Interviewer: A tryptophan on one of the target's helices stands out at this site. The target is a SnoaL-like domain-containing protein from Actinomycetes, possibly one domain of it, and the binder is a nanobody, numbered sequentially along its chain.

Target: MDERGARAIVEEMLRRQQAGDDTFLDELVAVDMVNHAAGPQGRSGLAWILRTIDHDLGPVTLGQHHLIGNGDTVAQHLTLHGTHRESTMPLLADVPPSGRPTSWTFIHIWRVADEIIVEHWACRDDMGLLEQVRG

Starting nanobody: QVQLVETGGGLVQAGGSLRLSCAASGNISRIKSMGWFRQAPGKQRELVAAISTVGITFYADSVKGRFTISRDNTKGSVYLQMNSLKPEDTAVYYCAAATDGFLSEDSDYWGRGTQVTVSS

Folding the sequences together gives this model.
Amino acid sequence: MDERGARAIVEEMLRRQQAGDDTFLDELVAVDMVNHAAGPQGRSGLAWILRTIDHDLGPVTLGQHHLIGNGDTVAQHLTLHGTHRESTMPLLADVPPSGRPTSWTFIHIWRVADEIIVEHWACRDDMGLLEQVRG
Amino acid sequence: QVQLVETGGGLVQAGGSLRLSCAASGNISRIKSMGWFRQAPGKQRELVAAISTVGITFYADSVKGRFTISRDNTKGSVYLQMNSLKPEDTAVYYCAAATDGFLSEDSDYWGRGTQVTVSS
């Protein structure tokens, strides 16, 4: 898949996420998507991560800064805005819910094959998030 | 310092149902998720279903629509209702618990397992 096609898939995923439209999981993410970042595997693993983030930090809004493609691979630089309401995700498990607003910035890397997301990586500003919620 | 005890395994005909229970005891205040793994002979152990203290659930694709996980928040117990059982569901089922919302092979606490055998 060329760069324009891969970027379009990641842009469509973002649009559906922002609209609360969970159909992107079934339609744009491979059942056996390989996750190289922390967390569970596959489409079901991604769904589990996203639901957990939304519960801990929701309601969530996403602000995209850059979307950079090279071949079938797309780097997506974005900030997740929310409120620290619960502490069940691994990063926050030892931090009591603070009620503080949060800004959590990271870069996802997605690989797209045949209009389907098949691989995922991430680099996350976890220390930034922790500093915000610990005060 | 947490102990997990599974009950409810056994032999059942294909198409049948079983209900597994897992009781947690000890210092359970830090547990944030519990659930079930299974391991068939010669296969890697796989996560079957999980539930967090805030009600977020996970199901392996192979069991979606057939298995339902639930928990009793006050007792630290979890249950796995297994319907429409198939011979490929035959495995030892292990209860596991973690101090965050995700169960994994690195989870902190494990039960001894209970055998589920589904005959054709």

How do they meet?

Designer: That tryptophan, Trp48, touches the binder's framework Leu47, CDR2 Ala50 and Phe58, and CDR3 Phe102. CDR2 also meets the target's Ser44, Arg51 and His55, while CDR1 and CDR3 reach a stretch from Ser87 to Asp94. All structures here are predictions, and every outcome is computed from them rather than measured.

Interviewer: Each trial is compared with the parent, the best design so far. Does V54E compromise recognition of the target?

Designer: Yes, severely, the predictions say. The binder's Val54, in CDR2, rests against the target's His55, Glu86 and Thr88, whereas the variant cannot be placed reliably. Glutamate probably brings an unwelcome negative charge beside Glu86.

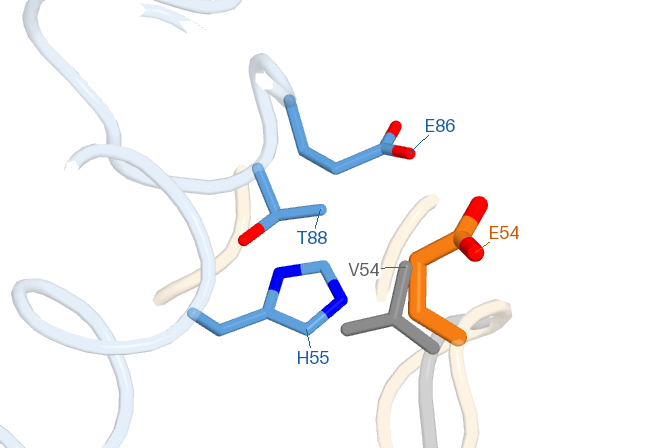
V54E beside the target's His55, Glu86 and Thr88, with the old side chain gray, the new one orange and target residues blue. In every panel, a dashed line is a polar contact in that particular model; the description keeps to bonds found in a majority of the models.

Interviewer: Could F102S weaken the interaction?

Designer: Yes, it likely weakens it greatly. The binder's Phe102 sits among the target's Pro40, Trp48, Ile49, Thr52 and Pro90, and with serine no dependable complex emerges. A small polar side chain presumably leaves this largely hydrophobic pocket unfilled.

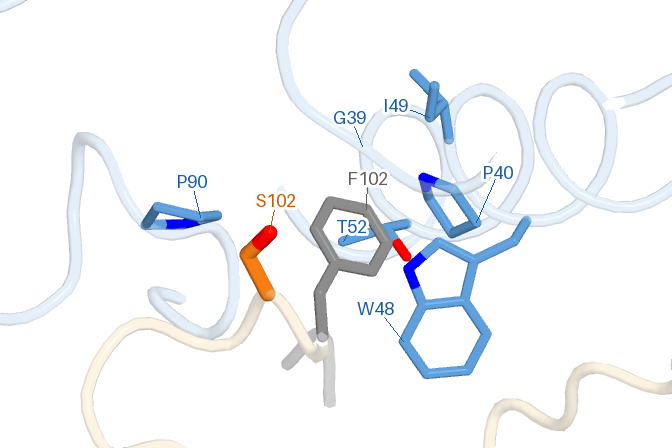
F102S among target residues including Pro40, Trp48, Ile49 and Pro90.

Interviewer: Is T99S harmful or helpful to the complex?

Designer: Very harmful, as modelled. Thr99, in CDR3, only grazes the target's Ala93, yet the serine variant's placement is uncertain. The contacts don't explain this, though threonine's branched side chain may help shape the loop.

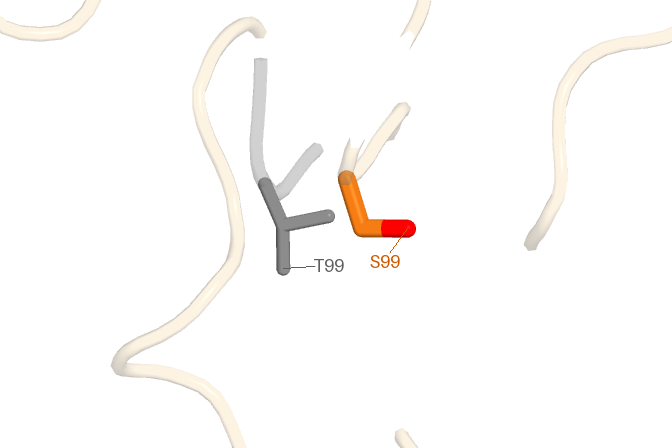
T99S, with no target residue close enough to draw.

Interviewer: Does S33A+D100Y+G101F compromise recognition?

Designer: Yes, predicted recognition falls sharply. In the parent, CDR1 Ser33 has no lasting target contact, CDR3 Asp100 touches the target's Pro90, and Gly101 forms a backbone hydrogen bond with the target's Thr88. The variant has no trustworthy binding position. The new rings might crowd CDR3, but no single substitution can be blamed.

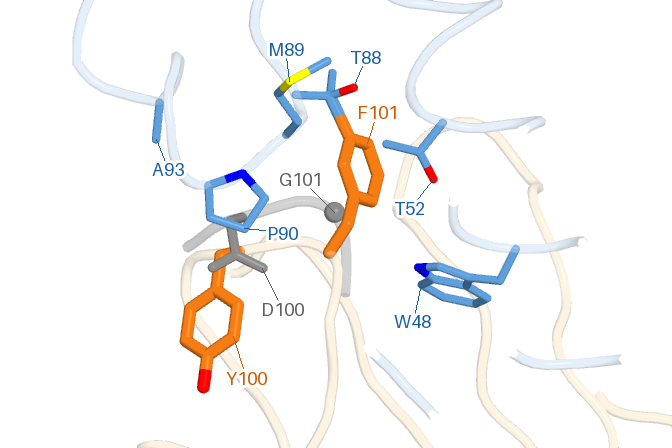
G101F and D100Y near target residues including Thr88, Met89 and Pro90.

Interviewer: Could F58Y+D100N+F102Y weaken the interaction?

Designer: Yes, it likely does. Tyr58 keeps the target's Ser44 and Trp48 and adds Gly45, and Asn100 still touches Pro90. Tyr102 gains the target's Gly39 but loses Pro40 and Trp48. Its hydroxyl may suit the pocket poorly, though the substitutions aren't separated. New contacts from the binder's Tyr59 and Asp61 don't compensate.

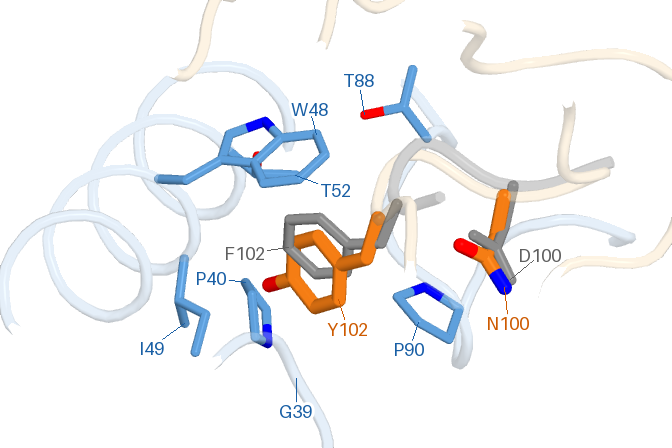
F102Y and D100N with target residues including Pro40, Trp48 and Pro90.

Interviewer: Is Y59D harmful or helpful?

Designer: It is predicted to be very harmful. The binder's Tyr59, in CDR2, merely brushes the target's Ser44, but with aspartate the docking becomes unreliable. So faint a contact explains little. The ring may instead support the nanobody's own structure.

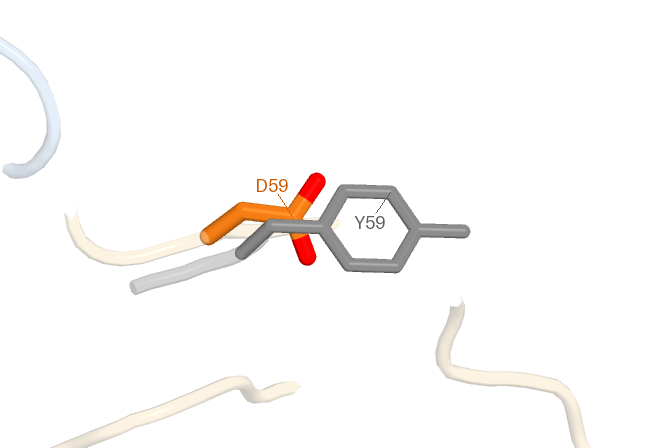
Y59D, with no target residue near enough to show.

Interviewer: Does F102W compromise recognition?

Designer: No, predicted recognition improves, and this becomes the parent. Trp102 keeps the phenylalanine's contacts and extends to the target's Ala38 and Gly39, so the larger ring plausibly fills more of the pocket. The binder's Ile56 and Phe58 gain contacts too, although its Leu47 leaves Trp48, Asp100 leaves Pro90, and Lys32 loses a hydrogen bond to the target's Ser87 backbone.

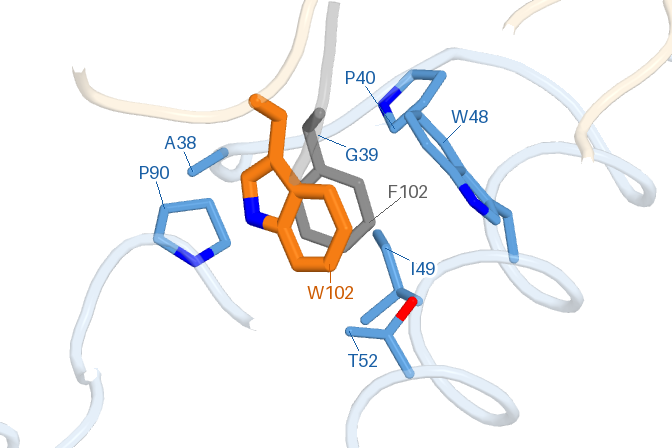
F102W near the target's Ala38, Gly39, Pro40 and Trp48, with the old binder laid onto the new pose.

Interviewer: Could D100H weaken the interaction?

Designer: Yes, it is expected to. Asp100 has no consistent target contact in this parent, and histidine only skims the target's Pro90, Ala93 and Asp94. Those contacts don't account for the decline. Aspartate stays.

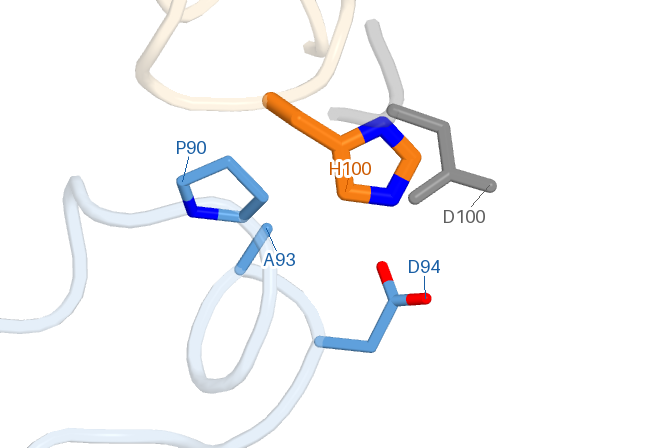
D100H by the target's Pro90, Ala93 and Asp94, with the old binder laid onto the new pose.

Interviewer: Is G101A harmful or helpful?

Designer: Helpful, by prediction, so it joins Trp102 in the parent. Gly101 here only grazes the target's Pro90, while Ala101 nestles against Thr88 and restores the backbone hydrogen bond to it. Alanine's methyl group may both add contact and limit the loop's flexibility. Some contacts elsewhere go, but the binder's Lys32 regains Ser87, Leu47 regains Trp48, and Val54 meets Glu86.

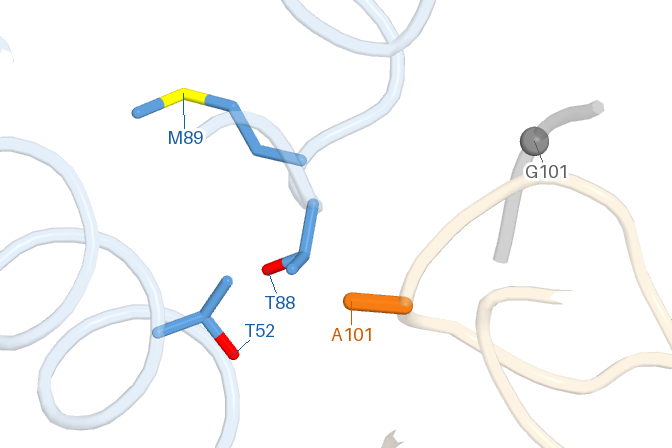
G101A beside the target's Thr52, Thr88 and Met89, with the old binder laid onto the new pose.

Interviewer: Does A50V+D100N+A101S compromise recognition?

Designer: Yes, badly, in the predictions. The parent's Ala50 lies against the target's Trp48, Asp100 against Pro90 and Ala101 against Thr88, but the variant finds no convincing arrangement. Valine may crowd Trp48, or serine may disturb the fit at Thr88. The trial cannot say which substitution matters.

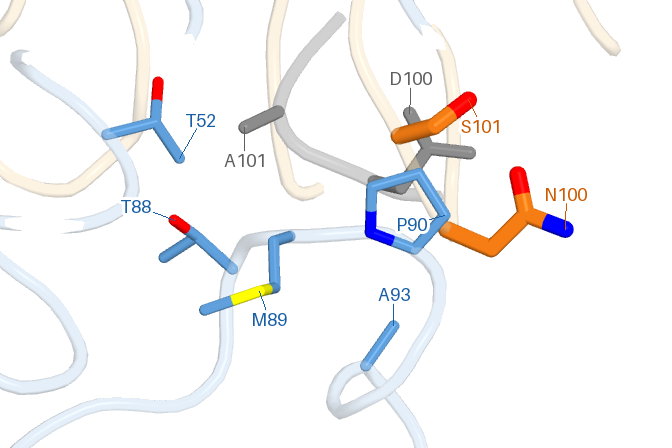
A101S and D100N near the target's Thr88, Met89 and Pro90, with the variant laid onto the earlier design's pose.

Interviewer: Could D100V weaken the interaction?

Designer: Yes, it likely weakens it a great deal. Valine touches the target's Pro90 just as aspartate does, but over in CDR2 the binder's Val54 loses the target's Glu86 and Thr88. A side chain branched so near the backbone may reshape CDR3 and shift the binder.

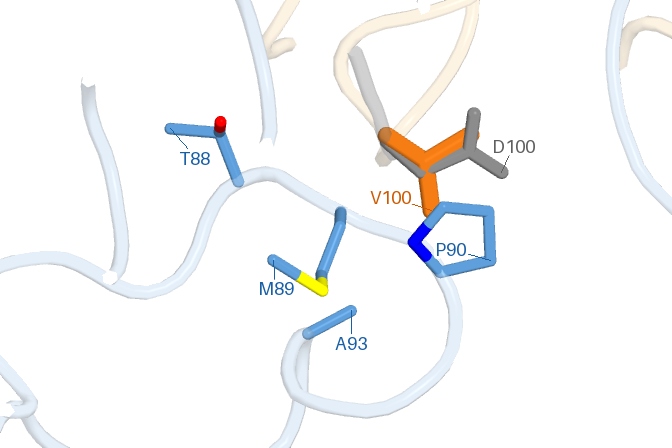
D100V near the target's Thr88, Met89, Pro90 and Ala93.

Interviewer: Is F58Y+D100H+W102F harmful or helpful?

Designer: Helpful, as computed, and all three substitutions enter the parent alongside Ala101. Tyr58 keeps the target's Ser44 and Trp48, and His100 keeps Pro90. Phe102 occupies the same pocket, minus tryptophan's contact with Gly39 and hydrogen bond to Thr52. The contacts don't explain the gain. D100H alone did worse and F102W did better when position 101 was glycine, so these CDR3 residues may depend on one another.

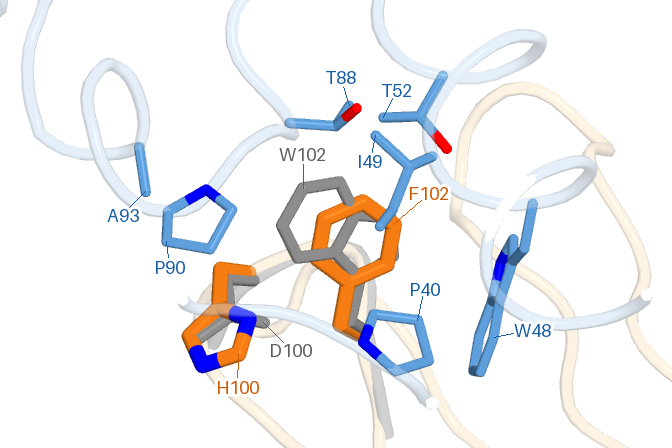
W102F and D100H with target residues including Trp48, Thr52 and Pro90.

Interviewer: Does I56P+Y58H+A101P compromise recognition?

Designer: Yes, the modelled loss is large. The parent's Ile56 lies along the target's Arg51 and His55, Tyr58 covers Ser44 and Trp48, and Ala101 bonds to Thr88. The variant's position is unresolved. Proline restricts the backbone and has no amide hydrogen to donate, so it could upset either loop, but the individual effects are unknown.

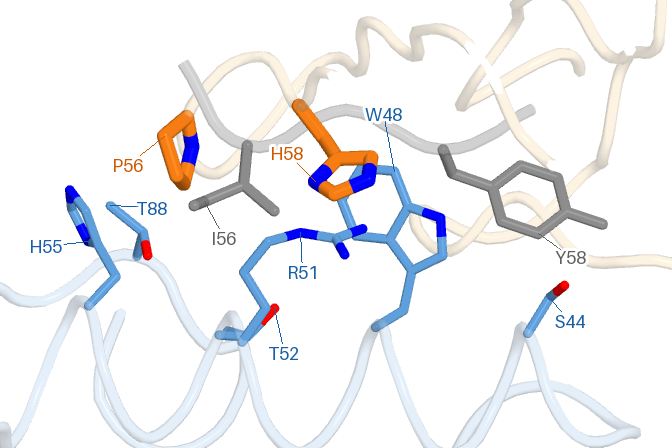
I56P and Y58H near target residues including Ser44, Trp48, Arg51 and His55.

Interviewer: Could A50L+Y58F+F102L weaken the interaction?

Designer: Yes, a large weakening is expected. Leu50 still touches the target's Trp48, and Phe58 adds Pro40 and Gly45. Leu102 picks up Gly39 but loses Ile49 and Thr52, while the binder's Leu47 comes off Trp48 and Val54 off Glu86. Leucine may be too small at 102 or too bulky at 50, and neither is tested alone.

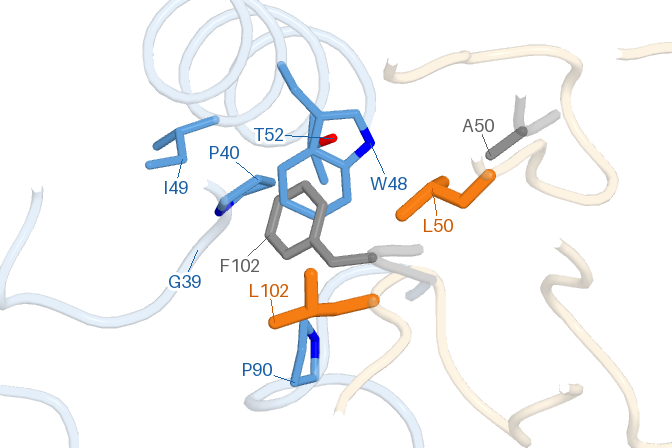
F102L and A50L with target residues including Trp48, Ile49 and Thr52.

Interviewer: Is Y58F harmful or helpful?

Designer: Neither; it is predicted to be roughly neutral, and the parent keeps tyrosine. Both rings touch the target's Ser44 and Trp48, so the hydroxyl seems dispensable. That suggests the gain from F58Y+D100H+W102F comes mainly from CDR3.

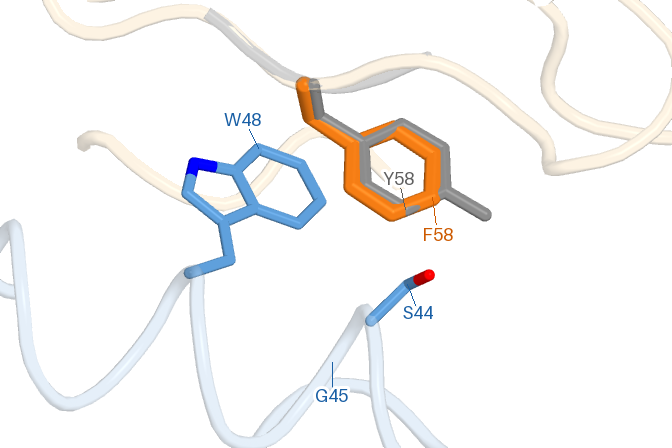
Y58F beside the target's Ser44, Gly45 and Trp48.

Interviewer: Does R30K compromise recognition?

Designer: No, predicted recognition is essentially unaffected. The binder's Arg30, in CDR1, forms a salt bridge with the target's Asp94, while lysine holds no persistent contact. The bridge apparently contributes little, perhaps because water competes for it. Arginine stays.

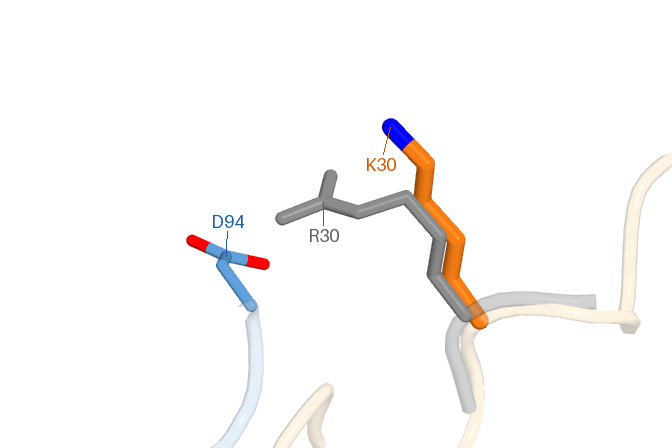
R30K near the target's Asp94.

Interviewer: Which design comes out best overall?

Designer: The one carrying F58Y+D100H+G101A, with Phe102 restored. It is predicted to be far better than the start, with a confidently modelled interface.

Final nanobody: QVQLVETGGGLVQAGGSLRLSCAASGNISRIKSMGWFRQAPGKQRELVAAISTVGITYYADSVKGRFTISRDNTKGSVYLQMNSLKPEDTAVYYCAAATHAFLSEDSDYWGRGTQVTVSS

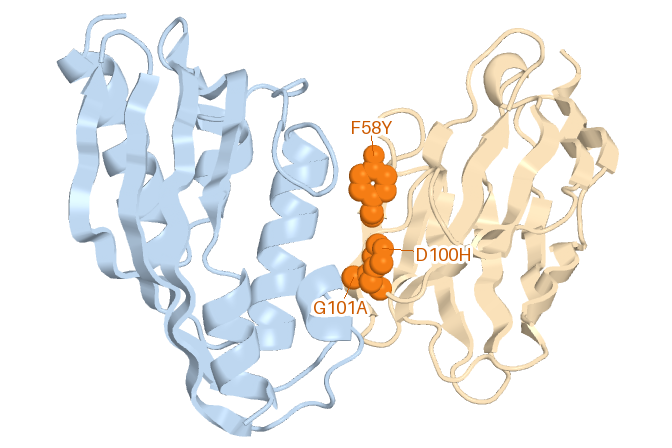
The final complex, with the target pale blue, the binder pale orange and side chains that differ from the start as orange spheres.

Interviewer: What does this target want from a binder?

Designer: The predictions favor phenylalanine or tryptophan at binder position 102, filling the pocket between the target's Pro40, Trp48, Ile49, Thr52 and Pro90. They favor alanine at 101, with its backbone bonded to the target's Thr88. Position 100 depends on context: histidine works alongside Ala101 and Phe102, while valine fares badly.

In CDR2, they favor phenylalanine or tyrosine at 58 against the target's Trp48, and valine over a negative charge at 54. Ala50 and Ile56 are best kept, although their replacements fail only in combinations. The binder's Arg30 salt bridge looks optional, whereas Thr99 and Tyr59 matter despite scant contact. The predictions warn against a small polar residue at 102 and, less certainly, against bulk at 50 or 101 and proline at 56 or 101.